Where the first helix of this target begins, a proline sits exposed, and beyond it the helix turns strongly basic, with one lysine after another along the face a binder can reach. A partner therefore has two surfaces to satisfy: a flat, uncharged patch at the proline, and a run of positive charge whose long side chains also have greasy stems. The protein is a plasmid stabilization system protein from an unclassified Methanothrix, and the stretch used here may be only one of its domains.

Target sequence: MEFKVEISPRAQKYLKSLDKGEARIIKGHINELRKDPYTPRSQCDIIKETGKRPPLYRLRAGRHRVEYFIEEDAVFISRIFLRSGSSDYR

The binder is a 93-residue miniprotein, and its starting version was this.

Starting design: MKVKIEKDEEEEDVVRITLEPEPGEEIEGPTRYYASVWKPEKNGKLEDIEDVVFLYAEDENGNIDFLDLDEIKDEKVKKVLIEAIEEAIKLLQ

The two are predicted to dock like this:
Amino acid sequence: MEFKVEISPRAQKYLKSLDKGEARIIKGHINELRKDPYTPRSQCDIIKETGKRPPLYRLRAGRHRVEYFIEEDAVFISRIFLRSGSSDYR
Amino acid sequence: MKVKIEKDEEEEDVVRITLEPEPGEEIEGPTRYYASVWKPEKNGKLEDIEDVVFLYAEDENGNIDFLDLDEIKDEKVKKVLIEAIEEAIKLLQ
Repeated sequence: MEFKVEISPRAQKYLKSLDKGEARIIKGHINELRKDPYTPRSQCDIIKETGKRPPLYRLRAGRHRVEYFIEEDAVFISRIFLRSGSSDYR
Repeated sequence: MKVKIEKDEEEEDVVRITLEPEPGEEIEGPTRYYASVWKPEKNGKLEDIEDVVFLYAEDENGNIDFLDLDEIKDEKVKKVLIEAIEEAIKLLQ
């Protein structure tokens, strides 16, 4: 039932740029994806984006979004970014 | 120590490092380490090697531990990884 997690260099750079406290929280959510990358939790929401190949999932962790996809028994974190863009500044 | 150092095919300014023990080699802590190294800033001053490194480890059960270099418990692993990171930085020059 456990998935391997791979983190893209882009996502790694983003994590490195954050305050260590914020980064630790996001890293904790990423580690939880190993157990179940599909089911939303009370602390974070998970959204499946259809129409993309492969299907993308998005975990919402506070102000941050973690984008990933799943192949076999692995979760690939493709990027991490702020929930708000310029239009989502709220 | 078995060390793999590879430039990322898609991001030329990134080098990936994988470190694991040789068969029969005993180390304290996780069984596999992964690091990514970025190109240092252009001013040429690299005062802290960790500024350009992202490091995480995987234990035998697949648990992930995100850590800094000074949190590595096995001194041999720490030494080898630092040497690999320094080599990676040279490759990015």

Every structure and every outcome described here was computed, not measured at the bench, so whether any of these designs really binds is unknown.

In the starting model, the binder's Glu11, Val14 and Arg16 lay against the target's Pro9. Ser36 hydrogen-bonded to the target's Gln12, and Trp38 covered Gln12, Lys13 and Lys16. Phe54, on strand 4, sat near the middle of the site. Further along, Asn63, Ile64 and Phe66 reached the target's Arg34, Val5, Ile7 and Lys27, while Asp68 formed a salt bridge with Lys20. Each variant below was built on the current lead, meaning the best design up to that point.

The first variant carried p.Phe54Lys. In the starting design, Phe54 rested on the target's Gln12, Leu15 and Lys27, offering a broad aromatic face to a mixed surface. The variant was predicted to underperform the current lead by a wide margin, and the starting design stayed in place. The model gave no trustworthy placement for Lys54, so its new contacts can't be described. A likely reason is that lysine gives up the aromatic surface and brings a positive charge to a site already rich in it.

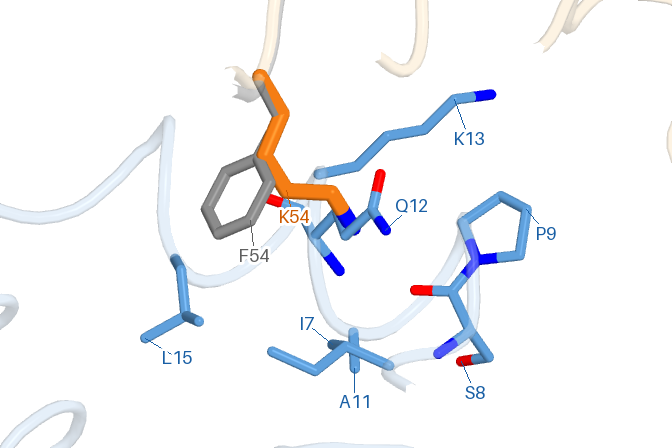
Binder p.Phe54Lys laid onto the current lead's pose, with the old side chain in gray, the new one in orange and target residues including Gln12, Lys13 and Leu15 in blue. Throughout, dashed lines are the polar contacts of just the one model drawn; the discussion ignores those that don't recur across predictions.

The next variant combined p.Glu50Arg, p.Phe54Ile and p.Asp68Trp. Glu50, on helix 1, used its backbone to hydrogen-bond to the target's Lys16. Phe54 had the contacts just described, and Asp68, in a loop, held its salt bridge with Lys20. Computed against the current lead, the set was strongly negative for binding, and it was dropped. None of the three new side chains could be positioned with confidence. Replacing two acidic residues beside a lysine-rich helix probably cost favorable charge, but the three changes can't be separated.

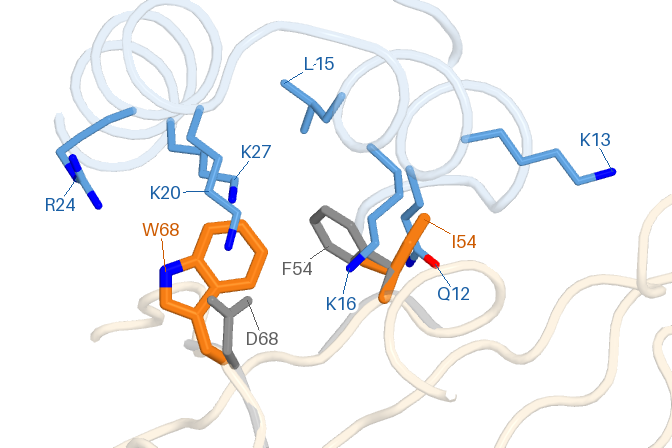
Binder p.Phe54Ile and p.Asp68Trp laid onto the current lead's pose, near target residues Gln12, Leu15, Lys16, Lys20 and Lys27.

Position 54 came up again with p.Phe54Asp, this time alone. The old residue was still the phenylalanine against Gln12, Leu15 and Lys27, and the new one offered a negative charge to the nearby lysines. Predicted binding to the target dropped sharply, and the current lead was unchanged. The computed complex was again too uncertain to read contacts from. Since a charge of either sign fared badly here, the shared loss of nonpolar, aromatic surface is the simpler inference.

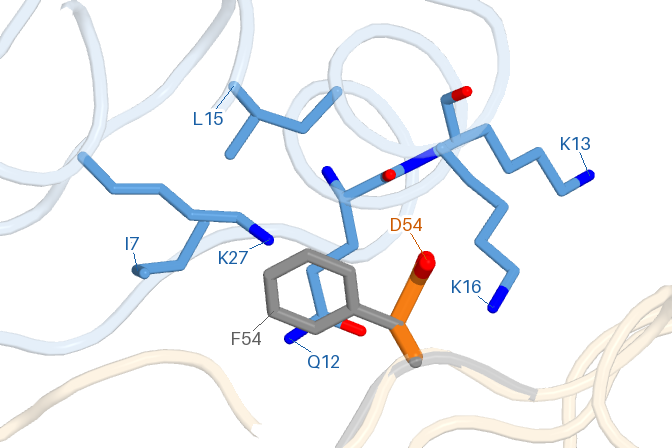
Binder p.Phe54Asp laid onto the current lead's pose, near target residues Gln12, Leu15, Lys16 and Lys27.

The following variant joined p.Arg16His, p.Val52Asp and p.Ile82Ala. Arg16, on strand 2, lay along the target's Pro9. Val52 on helix 1 and Ile82 on helix 2 had no steady contact with the target. The variant was predicted to underperform the current lead, plainly though not drastically, and was not kept. The pose was too unsure to show what replaced the old contacts. Histidine is shorter than arginine and may cover Pro9 less well, but the other two substitutions could equally be responsible.

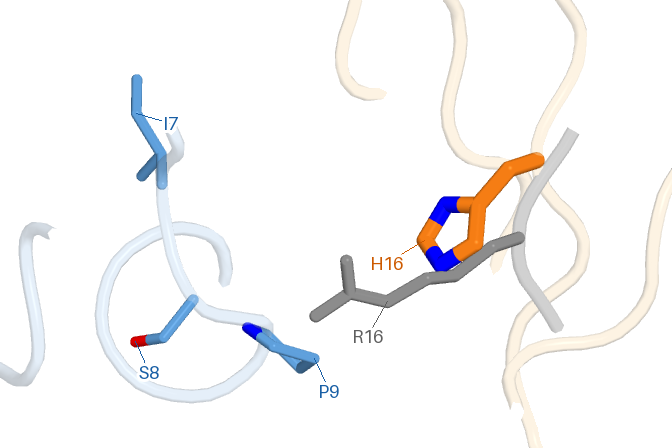
Binder p.Arg16His beside target residues Ile7, Ser8 and Pro9.

Next came p.Asp51Glu, p.Phe54His and p.Asn63Asp together. Asp51, on helix 1, had only a marginal contact with the target's Lys16. Phe54 covered Gln12, Leu15 and Lys27, and Asn63, on strand 5, both hydrogen-bonded to and packed against Arg34. The computed effect was positive for binding, a plain gain, and this variant became the current lead. The binder settled into a somewhat shifted pose. His54 now lay on Gln12, Lys13 and Lys16, while Asp63 formed a salt bridge with Arg34 and touched Asn31. Glu51 had no steady contact. Elsewhere, Glu11 reached Arg10, and Ser36 and Trp38 reached Pro9, while Ile64 let go of Arg34. The opposite charges of Asp63 and Arg34 may have helped, though no single substitution can take the credit.

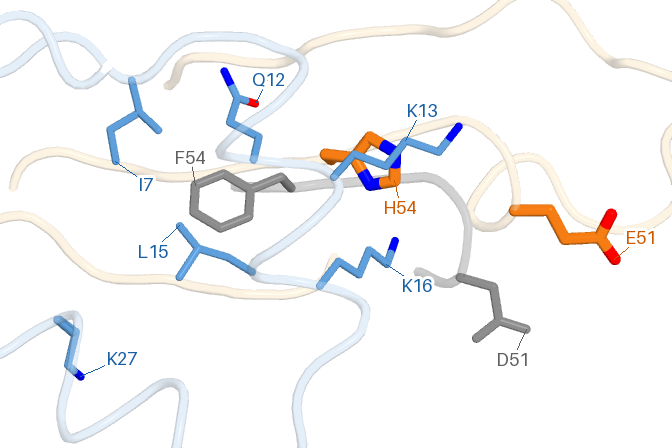
Binder p.Phe54His and p.Asp51Glu near target residues Gln12, Lys13, Leu15 and Lys16.

On this new lead, p.Arg16Ile was tried by itself. Arg16 still lay against the target's Pro9, and isoleucine would put a shorter, purely nonpolar side chain there. Predicted binding fell a long way, and the lead stayed as it was. No dependable position emerged for Ile16. Greasiness alone evidently didn't substitute for arginine in the model, perhaps because the longer side chain covers more of the surface.

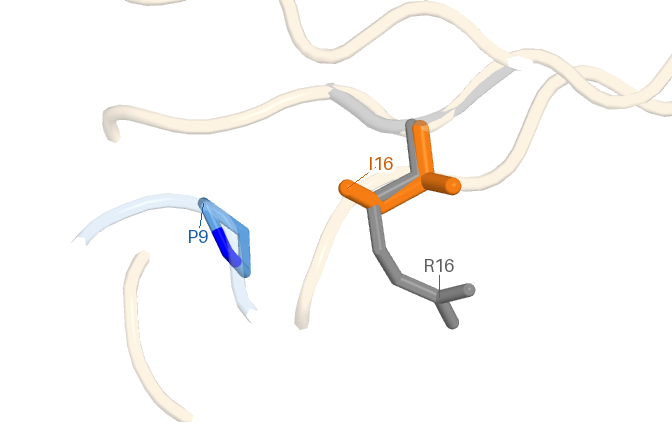
Binder p.Arg16Ile laid onto the current lead's pose, beside target residue Pro9.

The next substitution was p.Phe66Tyr, which adds a single hydroxyl group. Phe66, on strand 5, was packed against the target's Leu15, Ala23 and Lys27 in the shifted pose. The variant was predicted to underperform the current lead heavily, so the phenylalanine remained. The model could not settle on a pose for the tyrosine. The likely problem is a polar group placed in a largely nonpolar contact.

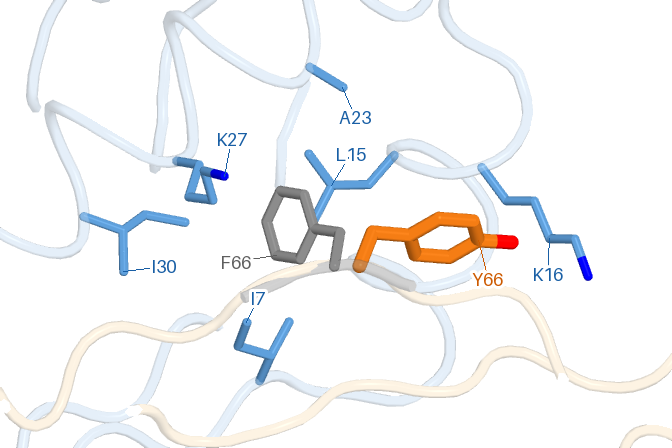
Binder p.Phe66Tyr laid onto the current lead's pose, near target residues Leu15, Ala23 and Lys27.

A variant with p.Ala35Leu tested a bulkier side chain on strand 3. Ala35 made only a slight contact with the target's Gln12. The computed result was strongly negative for binding, and the substitution was not carried forward. Where Leu35 would sit remained unresolved. Leucine is much larger than alanine, so a lack of room is a reasonable guess.

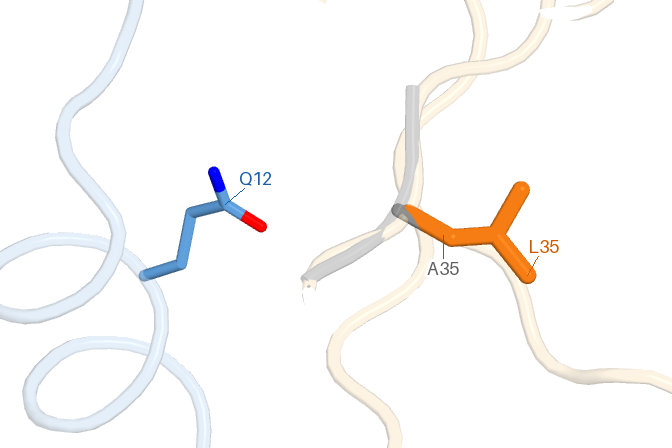
Binder p.Ala35Leu laid onto the current lead's pose, beside target residue Gln12.

One position along, p.Ser36Ala removed a hydroxyl group. Ser36 packed against the target's Pro9 and hydrogen-bonded to Gln12, so the substitution put a direct polar contact at stake. Predicted binding rose, a plain improvement, and the variant became the current lead. Ala36 rested on both Pro9 and Gln12. His54 gained two hydrogen bonds to Gln12, one from its backbone and one from its side chain, and also touched Leu15, while giving up Lys13. Trp38 withdrew from Pro9 and Arg10. Perhaps losing the serine hydroxyl left Gln12 free to pair with His54.

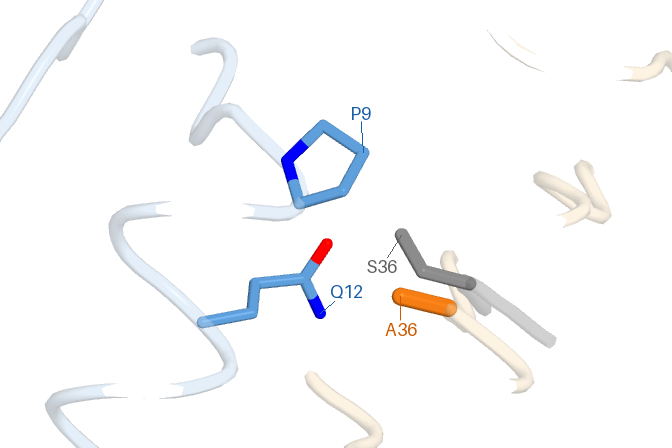
Binder p.Ser36Ala beside target residues Pro9 and Gln12.

The next set was p.Trp38Gln, p.His54Gln and p.Asp68Trp. Trp38, on strand 3, covered the target's Gln12 and Lys13. His54 had its two hydrogen bonds to Gln12 and lay on Gln12, Leu15 and Lys16, and Asp68 kept its salt bridge with Lys20. The variant was predicted to underperform the current lead by a large margin and was set aside. No reliable contacts came out of the model. The set removed two aromatic rings and an acidic partner for Lys20, any of which might matter.

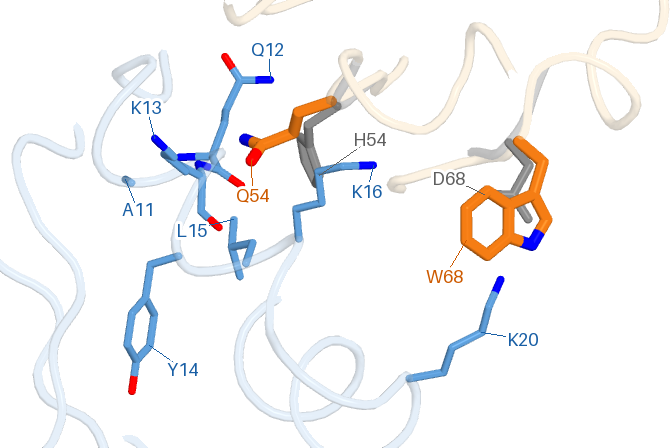
Binder p.His54Gln and p.Asp68Trp laid onto the current lead's pose, near target residues Gln12, Leu15, Lys16 and Lys20.

The substitution p.Phe66Tyr was then repeated on the newer lead. Phe66 still packed against the target's Leu15, Ala23 and Lys27. The computed effect was once more strongly negative for binding, and Phe66 stayed. Tyr66 again had no pose worth trusting. The same inference holds in this second background: the added hydroxyl suits these mostly nonpolar neighbors poorly.

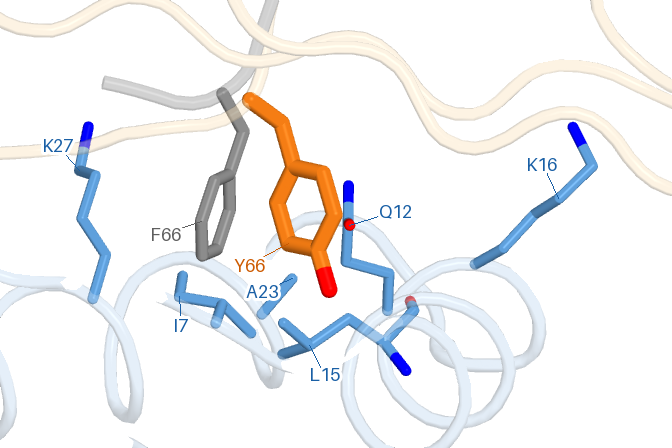
Binder p.Phe66Tyr laid onto the newer lead's pose, near target residues Ile7, Leu15, Ala23 and Lys27.

Another three-part variant brought p.Asp8Asn, p.Trp38Leu and p.Glu58Asp. Asp8, in a loop, touched the target's Pro9, Trp38 covered Gln12 and Lys13, and Glu58, on strand 4, had no steady contact with the target. Predicted binding dropped steeply, and the current lead was retained. The new side chains could not be placed with any certainty. Leucine offers less surface than tryptophan over Gln12 and Lys13, which may have contributed, but the set doesn't isolate it.

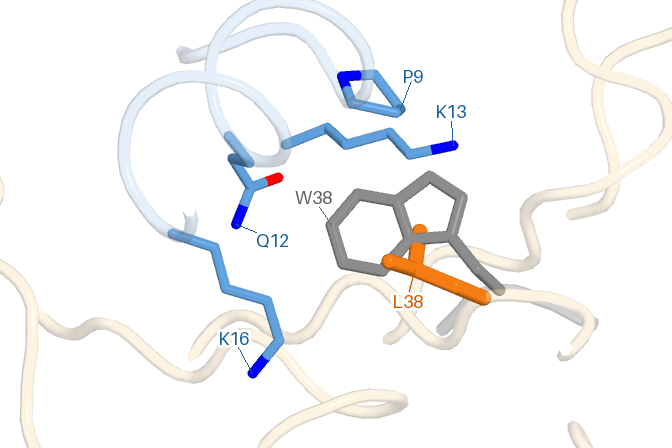
Binder p.Trp38Leu laid onto the current lead's pose, near target residues Pro9, Gln12, Lys13 and Lys16.

A single substitution followed at position 63, p.Asp63Pro. Asp63 held a salt bridge with the target's Arg34 and also packed against Asn31. The variant was predicted to underperform the current lead severely, and the aspartate was kept. Pro63 came without a believable placement. Proline carries no charge, so losing the partner for Arg34 is a likely part of the cost.

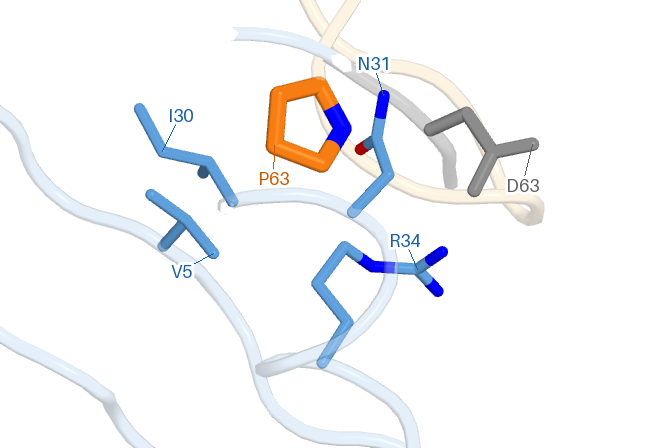
Binder p.Asp63Pro laid onto the current lead's pose, near target residues Ile30, Asn31 and Arg34.

Next, p.Ala36Arg, p.Glu50Arg and p.Glu58Met were combined. Ala36 lay on the target's Pro9 and Gln12, Glu50 hydrogen-bonded to Lys16 through its backbone, and Glu58 still had no steady target contact. Computed against the current lead, the set was strongly negative for binding and went no further. The pose was too doubtful to interpret. Two added arginines near a basic helix suggest charge repulsion, although the three effects remain tangled.

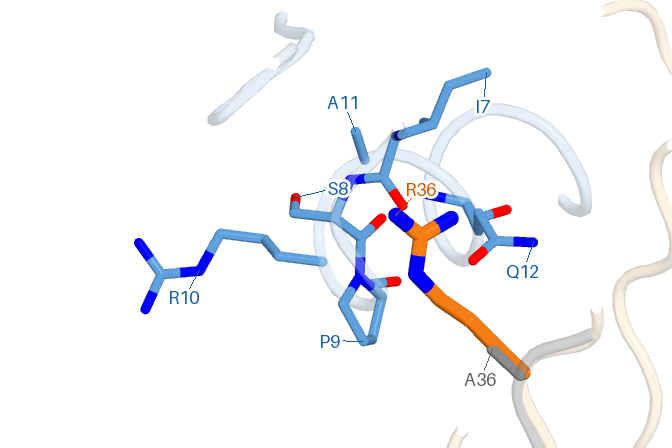
Binder p.Ala36Arg laid onto the current lead's pose, near target residues Pro9, Arg10 and Gln12.

Position 58 was then changed alone, with p.Glu58Val. Glu58 had no steady contact with the target, so the substitution swapped a charged side chain for a nonpolar one outside the direct interface. Predicted binding rose plainly, and the variant became the current lead. Val58 made no steady contact either. The one gain was elsewhere, where Ile64 now packed against the target's Ile30. The contacts offer no direct explanation for the improvement.

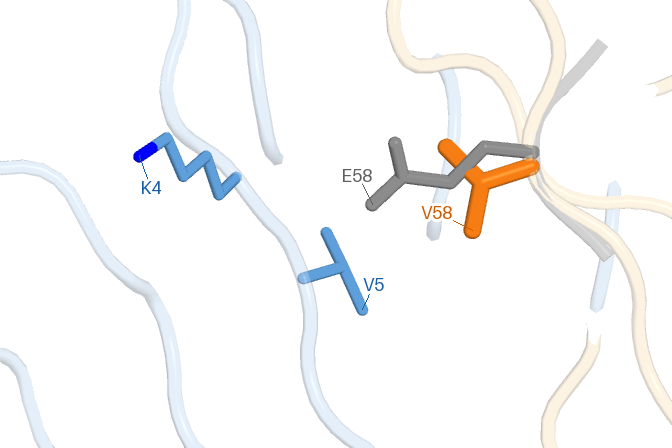
Binder p.Glu58Val, with the nearby target residues Lys4 and Val5.

The next variant carried p.Ile82Lys, on helix 2. Ile82 had no steady contact with the target. The variant was predicted to underperform the current lead by a wide margin, and isoleucine stayed. Lys82 didn't touch the target either, but contacts changed elsewhere. Trp38 gained Pro9, His54 gained Lys13 and Ile64 gained Ile7, while Glu11 lost Arg10, Ala36 lost Gln12 and His54 lost its backbone hydrogen bond to Gln12. That mixture doesn't account for so large a drop. A charge replacing a nonpolar residue may have disturbed the binder itself.

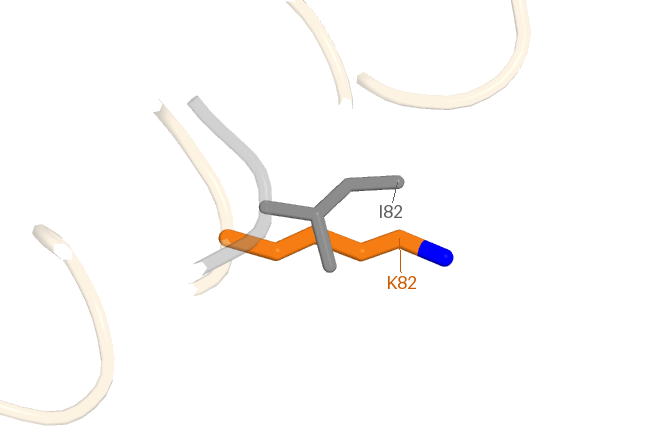
Binder p.Ile82Lys on helix 2, with no target residue close enough to be drawn.

A further set joined p.Lys4Arg, p.Gly29Glu and p.His54Phe, the last restoring the original residue at position 54. Lys4 and Gly29 had no steady target contact, while His54 hydrogen-bonded to the target's Gln12 through both backbone and side chain and lay on Gln12, Leu15 and Lys16. The computed effect was negative for binding, a plain loss, and the lead was unchanged. Phe54 kept the packing on all three residues but lost both hydrogen bonds, while Ala36 gained one to Gln12 through its backbone. Phenylalanine's side chain can't form the hydrogen bond that histidine's did, which may explain part of the loss. Arg4 and Glu29 still made no steady contact, though their influence can't be excluded.

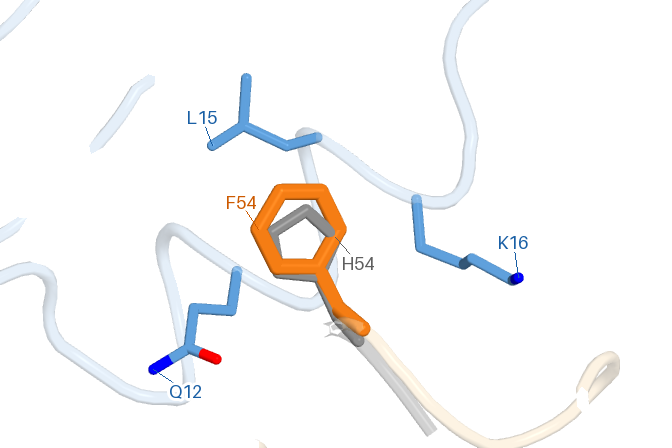
Binder p.His54Phe near target residues Gln12, Leu15 and Lys16.

The last variant combined p.His54Met, p.Asp63Ser and p.Ile64Gln. His54 had the contacts just described, and Asp63 paired with the target's Arg34 while touching Asn31. Ile64 packed against Val5 and Ile30, with its backbone hydrogen-bonded to Asn31. Predicted binding dropped far below the current lead, and the set was rejected. The model left the new contacts undefined. Losing the negative charge opposite Arg34 is one plausible cost among three.

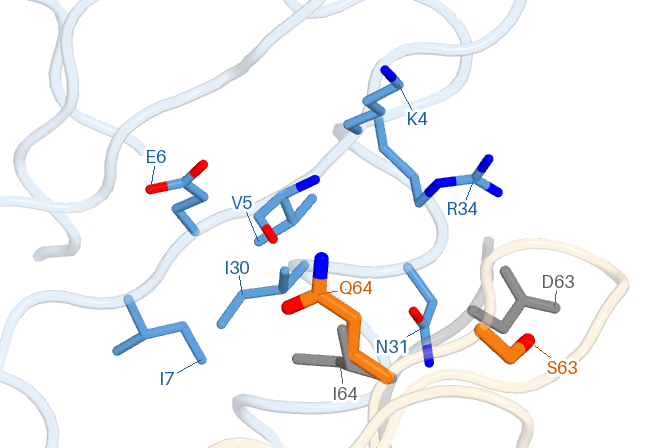
Binder p.Ile64Gln and p.Asp63Ser laid onto the current lead's pose, near target residues Val5, Ile30, Asn31 and Arg34.

The overall best was therefore the p.Glu58Val variant, which differs from the start by p.Ser36Ala, p.Asp51Glu, p.Phe54His, p.Glu58Val and p.Asn63Asp. It was predicted to be far better than the starting design, with a confidently modeled interface.

Final design: MKVKIEKDEEEEDVVRITLEPEPGEEIEGPTRYYAAVWKPEKNGKLEDIEEVVHLYAVDENGDIDFLDLDEIKDEKVKKVLIEAIEEAIKLLQ

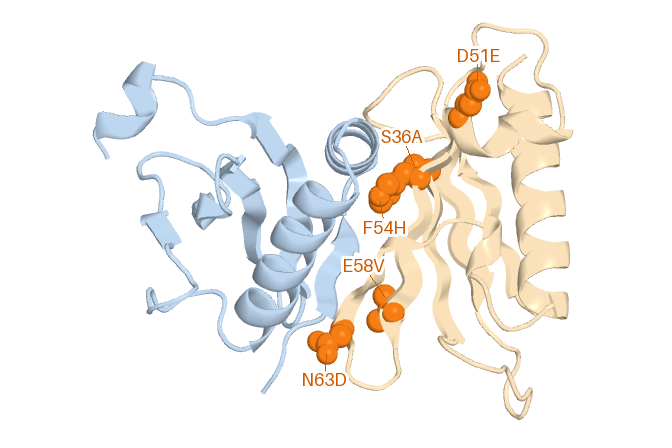
The whole final complex, with the target in pale blue, the binder in pale orange and the side chains that differ from the start as orange spheres.

Taken together, the predictions favor a binder that meets this target with three kinds of surface. Around Pro9 and Gln12, they favor a small residue at position 36, where alanine beat serine, and probably at 35, where leucine did badly. Arginine at 16 is worth keeping over Pro9, since isoleucine alone was much worse and histidine lost as part of a set. Position 54 wants an aromatic side chain, and histidine, which can also hydrogen-bond to Gln12, looks best, although it was only ever compared with phenylalanine alongside other changes. Lysine and aspartate each failed there alone. Tryptophan at 38 is a sensible choice to keep, but its replacements were tested only in sets.

Farther along, position 66 calls for phenylalanine against Leu15, Ala23 and Lys27, and even tyrosine's hydroxyl was poorly tolerated in two backgrounds. Aspartate at 63 suits Arg34, and proline there should be avoided. Asp68 facing Lys20 and Ile64 against Val5 and Ile30 fit the same logic of opposite charge and nonpolar packing, though no variant isolated either one. Adding positive charge near the lysine-rich helix looks risky. Finally, residues away from the interface still count: valine at 58 helped and lysine at 82 hurt, in both cases without touching the target.